The target was a globin from Verrucomicrobiota.

Target sequence: MPTRLEFSRRKDEPFENNATEPPSAALLAAQQVVPFVFNHYTGSAAYRQKINALATRTQVQARDVFDLHHLSHYAAAGRESPPELVEQAIGQLGLISFAMFQDQVVPFLPADLAAHYGTPEAWKTMSEKVWHDLMAALPPSSP

Starting nanobody, numbered sequentially along the chain: DVQLQASGGGSVQAGGSLRLSCVASQNSMIQGPHGWYRQVPGSQRERVALIFGDVTSLAGSVEGRFTISRDNAKNSIYLQMNNLKPEDSAVYYCRALGLDGYWGQGTQVTVSS

All structures and binding effects described here were computed rather than measured and, however plausible, remain predictions.

## Trial 1: L99A

The CDR3 mutation L99A was predicted to be neutral, and the starting design was kept. L99 had made no consistent contact with the target, so shortening it probably removed little. The variant could not be placed on the target reliably.

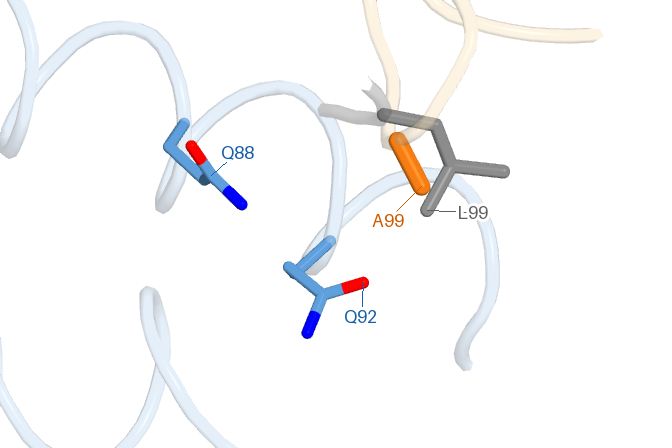
L99A near target Q88 and Q92, with the old side chain gray, the new one orange and target residues blue. Only one of the repeated predictions is pictured each time, with dashes for its possible hydrogen bonds; the text follows the consensus of the predictions, so the two can differ.

## Trial 2: P33S, F52V, R95N

Together, P33S in CDR1, F52V in CDR2 and R95N in CDR3 ranked worse than the starting design. P33 had rested against target I90 and G94, F52 had covered target L93, G94 and W131, and R95 had formed a salt bridge with target E87. The replacements reduced nonpolar surface and removed a positive charge. Any of them could have been responsible, and the variant's binding mode was uncertain.

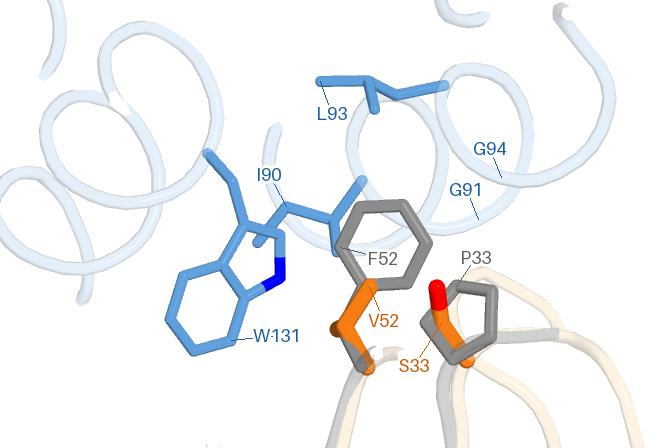
F52V and P33S laid onto the earlier design's pose, with target I90, G91, L93, G94 and W131.

## Trial 3: P33L, R95S, G98P

The calculation disfavored the combination of P33L, R95S and G98P. Serine could not reproduce the salt bridge from R95 to target E87, and leucine added bulk beside target I90 and G94. In CDR3, G98 had only grazed target Q88, G91 and Q92, but proline would restrict the loop's backbone. No dependable pose emerged, and these effects could not be separated.

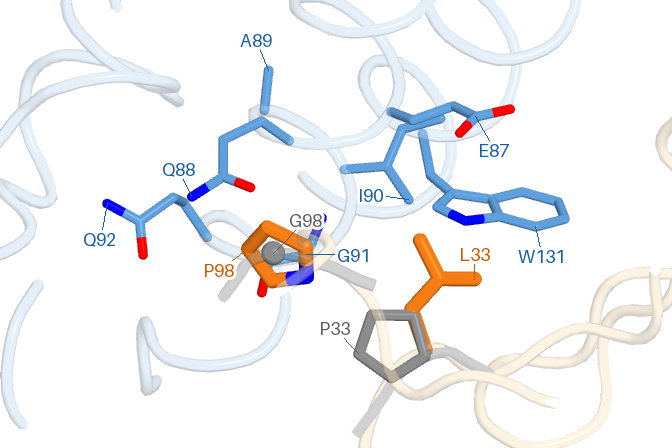
G98P and P33L laid onto the earlier design's pose, with target E87, Q88, A89, I90, G91, Q92 and W131.

## Trial 4: L97E, G98L, L99S

A variant carrying L97E, G98L and L99S in CDR3 was predicted to bind more weakly. L97 had lightly contacted target E87, I90 and G91, G98 had been similarly peripheral, and L99 had lacked a stable partner. A glutamate near target E87 might have been repelled, or leucine might have crowded position 98, but the pose was too uncertain to tell.

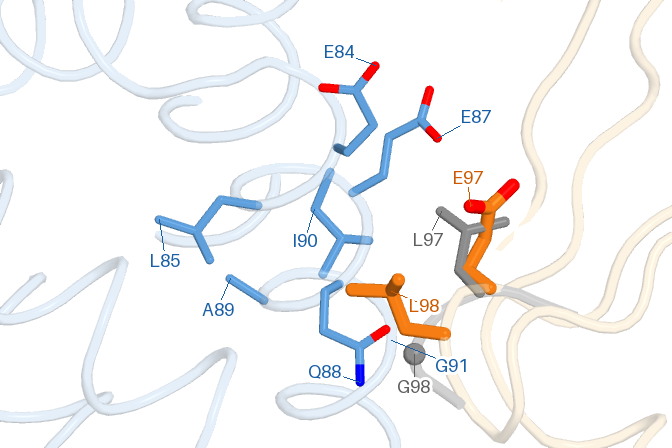
L97E and G98L laid onto the earlier design's pose, with target E84, L85, E87, Q88, A89, I90 and G91.

## Trial 5: D100L

D100L, also in CDR3, was predicted to be deleterious. The aspartate had no persistent target contact, and the leucine variant had no well-defined pose, so the contacts offered no explanation.

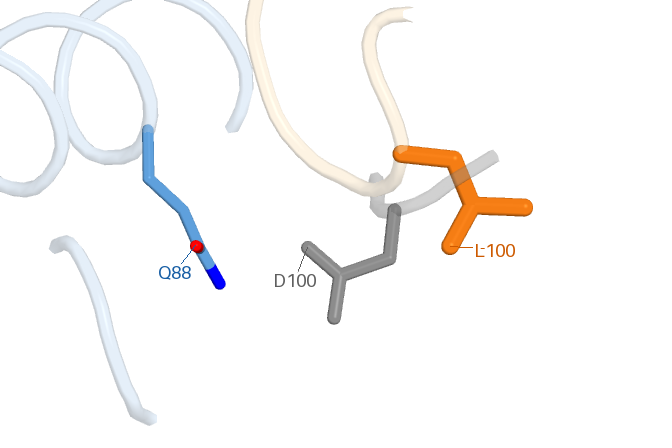
D100L near target Q88.

## Trial 6: R95Y

R95Y ranked worse than the starting design. Arginine had paired with the carboxylate of target E87, whereas tyrosine is uncharged and has a rigid ring in place of a flexible chain. This single mutation suggested that arginine suited the site, although the tyrosine variant could not be positioned with confidence.

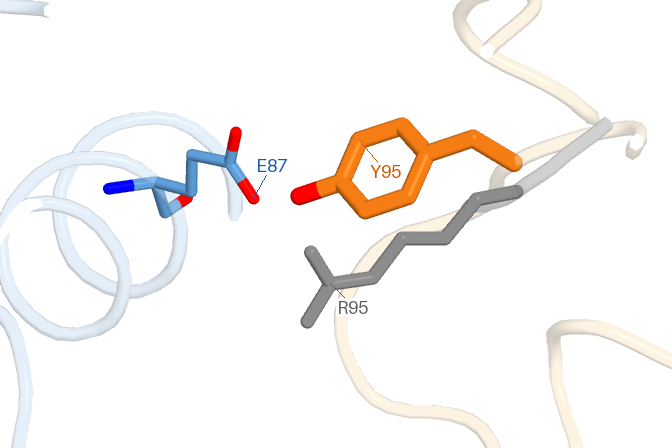
R95Y laid onto the earlier design's pose, with target E87.

## Trial 7: L97I

The conservative mutation L97I was disfavored by the calculation. It moved a side-chain branch closer to the CDR3 backbone, at a position that had only brushed target E87, I90 and G91. Those marginal contacts did not account for the result, and the new pose was unresolved.

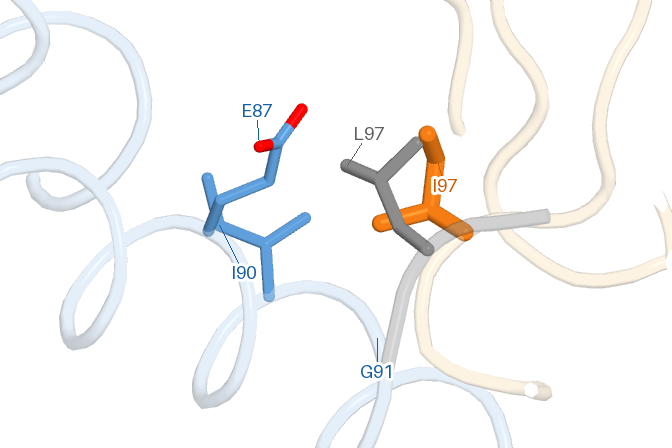
L97I with target E87, I90 and G91.

## Trial 8: D54S

With D54S in CDR2, the nanobody was predicted to bind more tightly, and this variant became the best design so far. D54 had formed no lasting target contact. S54 hydrogen-bonded to target K124 and E128, with an additional backbone hydrogen bond to E128. The aspartate had probably been repelled by that glutamate, whereas a small neutral hydroxyl could engage both the acidic and the basic residue.

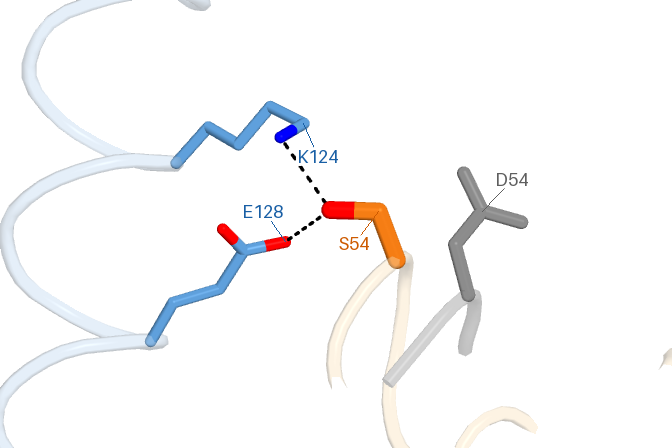
D54S with target K124 and E128.

## Trial 9: L99R

Added to the D54S design, L99R ranked worse and was dropped. Where leucine had no regular partner, arginine hydrogen-bonded to the backbone of target R57 and T58, and both lay against and hydrogen-bonded to target Q92. The added contacts left the decline unexplained, and showed that more interactions need not mean a better prediction.

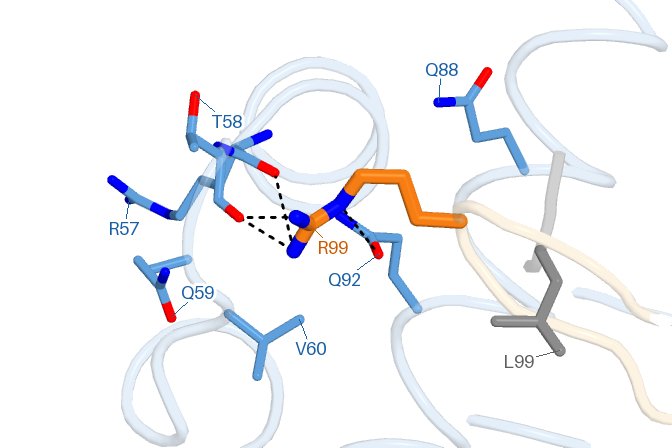
L99R with target R57, T58, Q59, V60, Q88 and Q92.

## Trial 10: F52Y

F52Y was predicted to weaken binding relative to the D54S design. In that design, the phenylalanine ring sat among target L93, G94, S127, E128 and W131. Tyrosine kept the ring and added a hydroxyl, which may have been hard to accommodate in this background. No trustworthy pose was available to check this.

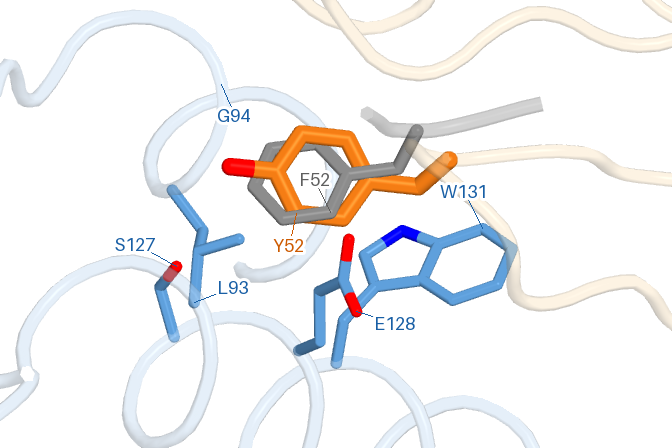
F52Y with target L93, G94, S127, E128 and W131.

## Trial 11: P33T

P33T ranked far better and joined D54S in the best design so far. In the preceding design, proline had contacted only target I90. Threonine retained that contact, and also lay against target W131 and hydrogen-bonded to it. Its methyl and hydroxyl groups appeared well matched to a nonpolar patch containing an indole NH.

Binder L50 and S57 also gained contact with W131, while framework residue R47 lost a salt bridge to target E87. The large predicted gain may therefore have reflected a broader settling of the nanobody around the tryptophan.

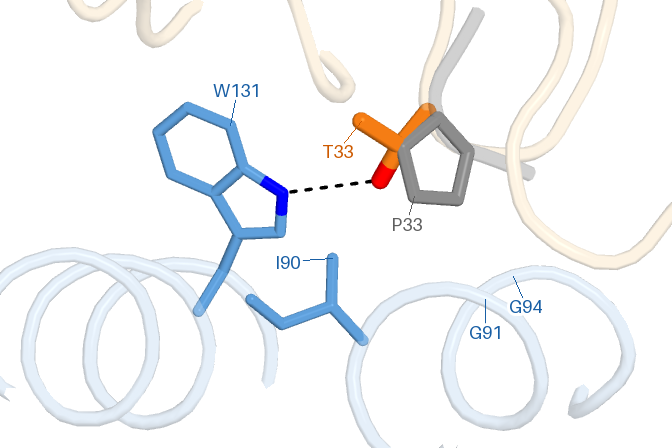
P33T with target I90, G91, G94 and W131.

## Trial 12: T33Q

T33Q was predicted to be strongly deleterious, so threonine was retained. Glutamine kept the hydrogen bond to target W131 but no longer lay against its ring. It instead contacted target I90 and G94 and hydrogen-bonded to the I90 backbone. In the binder's framework, Y37 lost its hydrogen bond to target E87, and R47 lost both its contact with target L138 and its hydrogen bond to the P139 backbone. The longer side chain seemed to gain local interactions by displacing the rest of the binder.

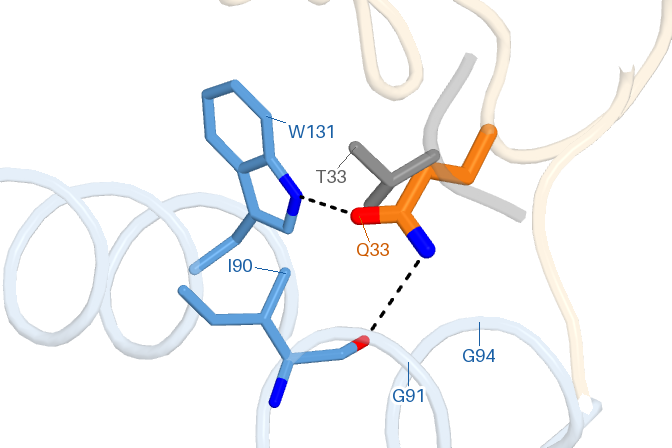
T33Q with target I90, G91, G94 and W131.

## Trial 13: L97I

Tested again, now alongside T33 and S54, L97I ranked about level with the best design so far and was not adopted. Leucine had contacted target E87 and I90, while isoleucine contacted only I90. Either side chain apparently sufficed here, and the contrast with trial 7 suggested that the effect depended on the surrounding design.

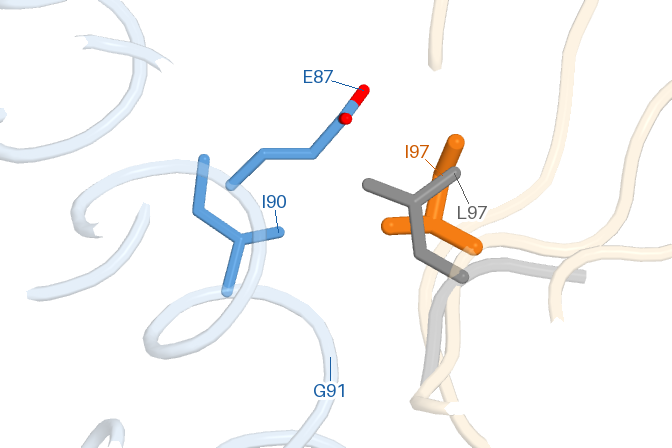
L97I beside target E87, I90 and G91.

## Trial 14: Q31L, L50I, R95K

Combining Q31L in CDR1, L50I in CDR2 and R95K in CDR3 gave a design predicted to bind much more weakly. Q31 had rested on target G94 and hydrogen-bonded to its backbone, whereas leucine, lacking a polar group, only skimmed target G94 and L95. I50 kept the contact with target M135 but lost that with W131. K95 preserved the salt bridge to target E87.

Binder T33 also lost both interactions with W131, and S54 lost its hydrogen bond to target K124. A new hydrogen bond from T33 to the target I90 backbone, and new contacts from binder Y37 to E87 and F52 to G94, did not compensate. Disengagement from W131 was a plausible cause, though it could not be assigned to one mutation.

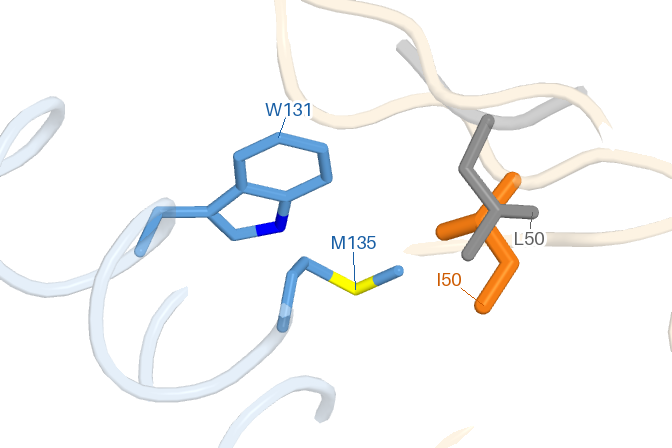
L50I with target W131 and M135.

## Trial 15: L50Q

L50Q left the ranking essentially unchanged and was not carried forward. Like leucine, glutamine lay against target W131 and M135, suggesting that reaching both mattered more than being strictly nonpolar. Target E87 lost its hydrogen bond from binder Y37 and its salt bridge with R95, but gained a salt bridge with R47. One arginine may have substituted for the other.

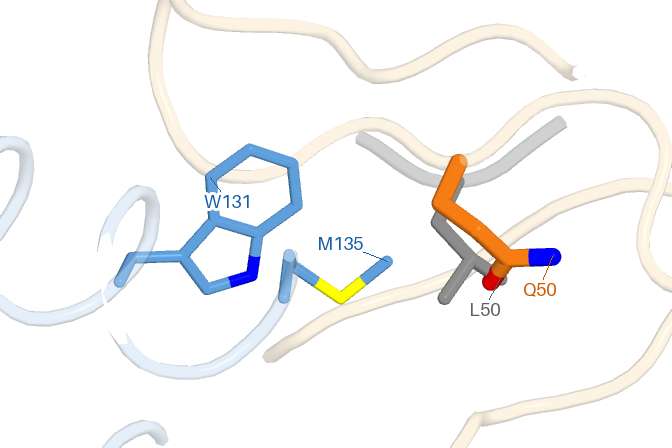
L50Q with target W131 and M135.

## Trial 16: F52Y, V55A, L99R

The combination of F52Y, V55A and L99R was favored by the calculation and became the best design so far. Y52 occupied the same site as phenylalanine, against target L93, S127, E128 and W131. In CDR2, V55 had contacted target E128 and W131, and the smaller alanine added H132, perhaps by letting the loop approach the helix more closely. R99 rested against target L95, where leucine had made no sustained contact.

F52Y and L99R had each ranked worse alone, before T33 was present, and V55A was never tested separately. The gain could therefore be credited only to the set in this background.

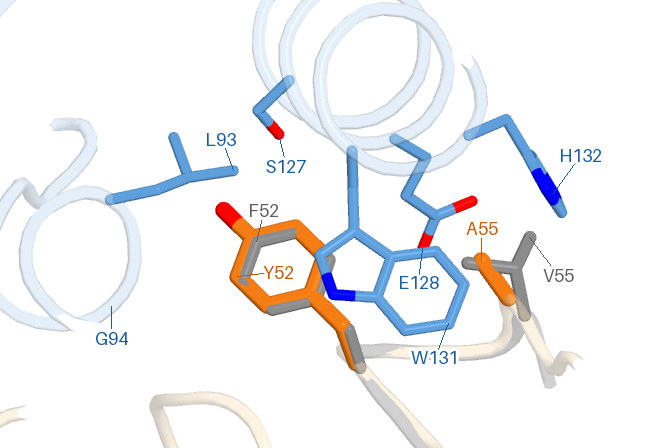
F52Y and V55A with target L93, G94, S127, E128, W131 and H132.

## Trial 17: L50Y, G53A, L97F

L50Y and G53A in CDR2, together with L97F in CDR3, ranked worse than the best design so far. Y50 maintained leucine's contacts with target W131 and M135. A53 pressed against target E128, which glycine had only grazed, and F97 settled against target I90 in place of leucine's faint contacts with E87, I90 and G91. However, binder Y37 lost its hydrogen bond to E87, and R47 lost a backbone hydrogen bond with target S141. All three side chains were larger, and together they may have pushed the framework out of position.

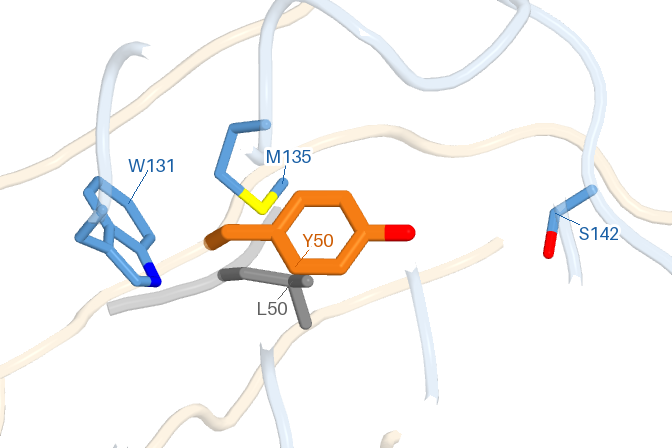
L50Y with target W131, M135 and S142.

## Final design and target preferences

The design from trial 16 was the best overall. It carried P33T, F52Y, D54S, V55A and L99R, ranked far better than the start, and had a confidently predicted interface.

Final sequence: DVQLQASGGGSVQAGGSLRLSCVASQNSMIQGTHGWYRQVPGSQRERVALIYGSATSLAGSVEGRFTISRDNAKNSIYLQMNNLKPEDSAVYYCRALGRDGYWGQGTQVTVSS

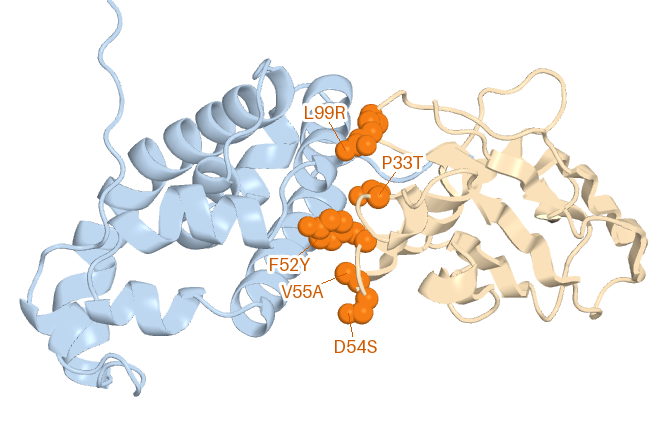
The final complex, with the target pale blue, the binder pale orange and side chains that differ from the start as orange spheres.

The predictions favored a binder that surrounded target W131 and the neighboring helical surface. This involved a compact, hydrogen-bonding threonine at binder position 33, leucine or glutamine at 50 reaching both W131 and M135, and an aromatic ring at 52, with A55 and S57 completing the contacts. Beside target K124 and E128, a neutral serine at binder position 54 was preferred to aspartate.

Around this core, binder R95 and Y37 engaged target E87, Q31 hydrogen-bonded to the target G94 backbone, and R47 held the target loop at L138, P139 and S141. The calculations argued against glutamine at 33, tyrosine at 95, and added bulk that cost these framework contacts. Y52 and R99 were favored only in combination with A55, in a design that already carried T33 and S54.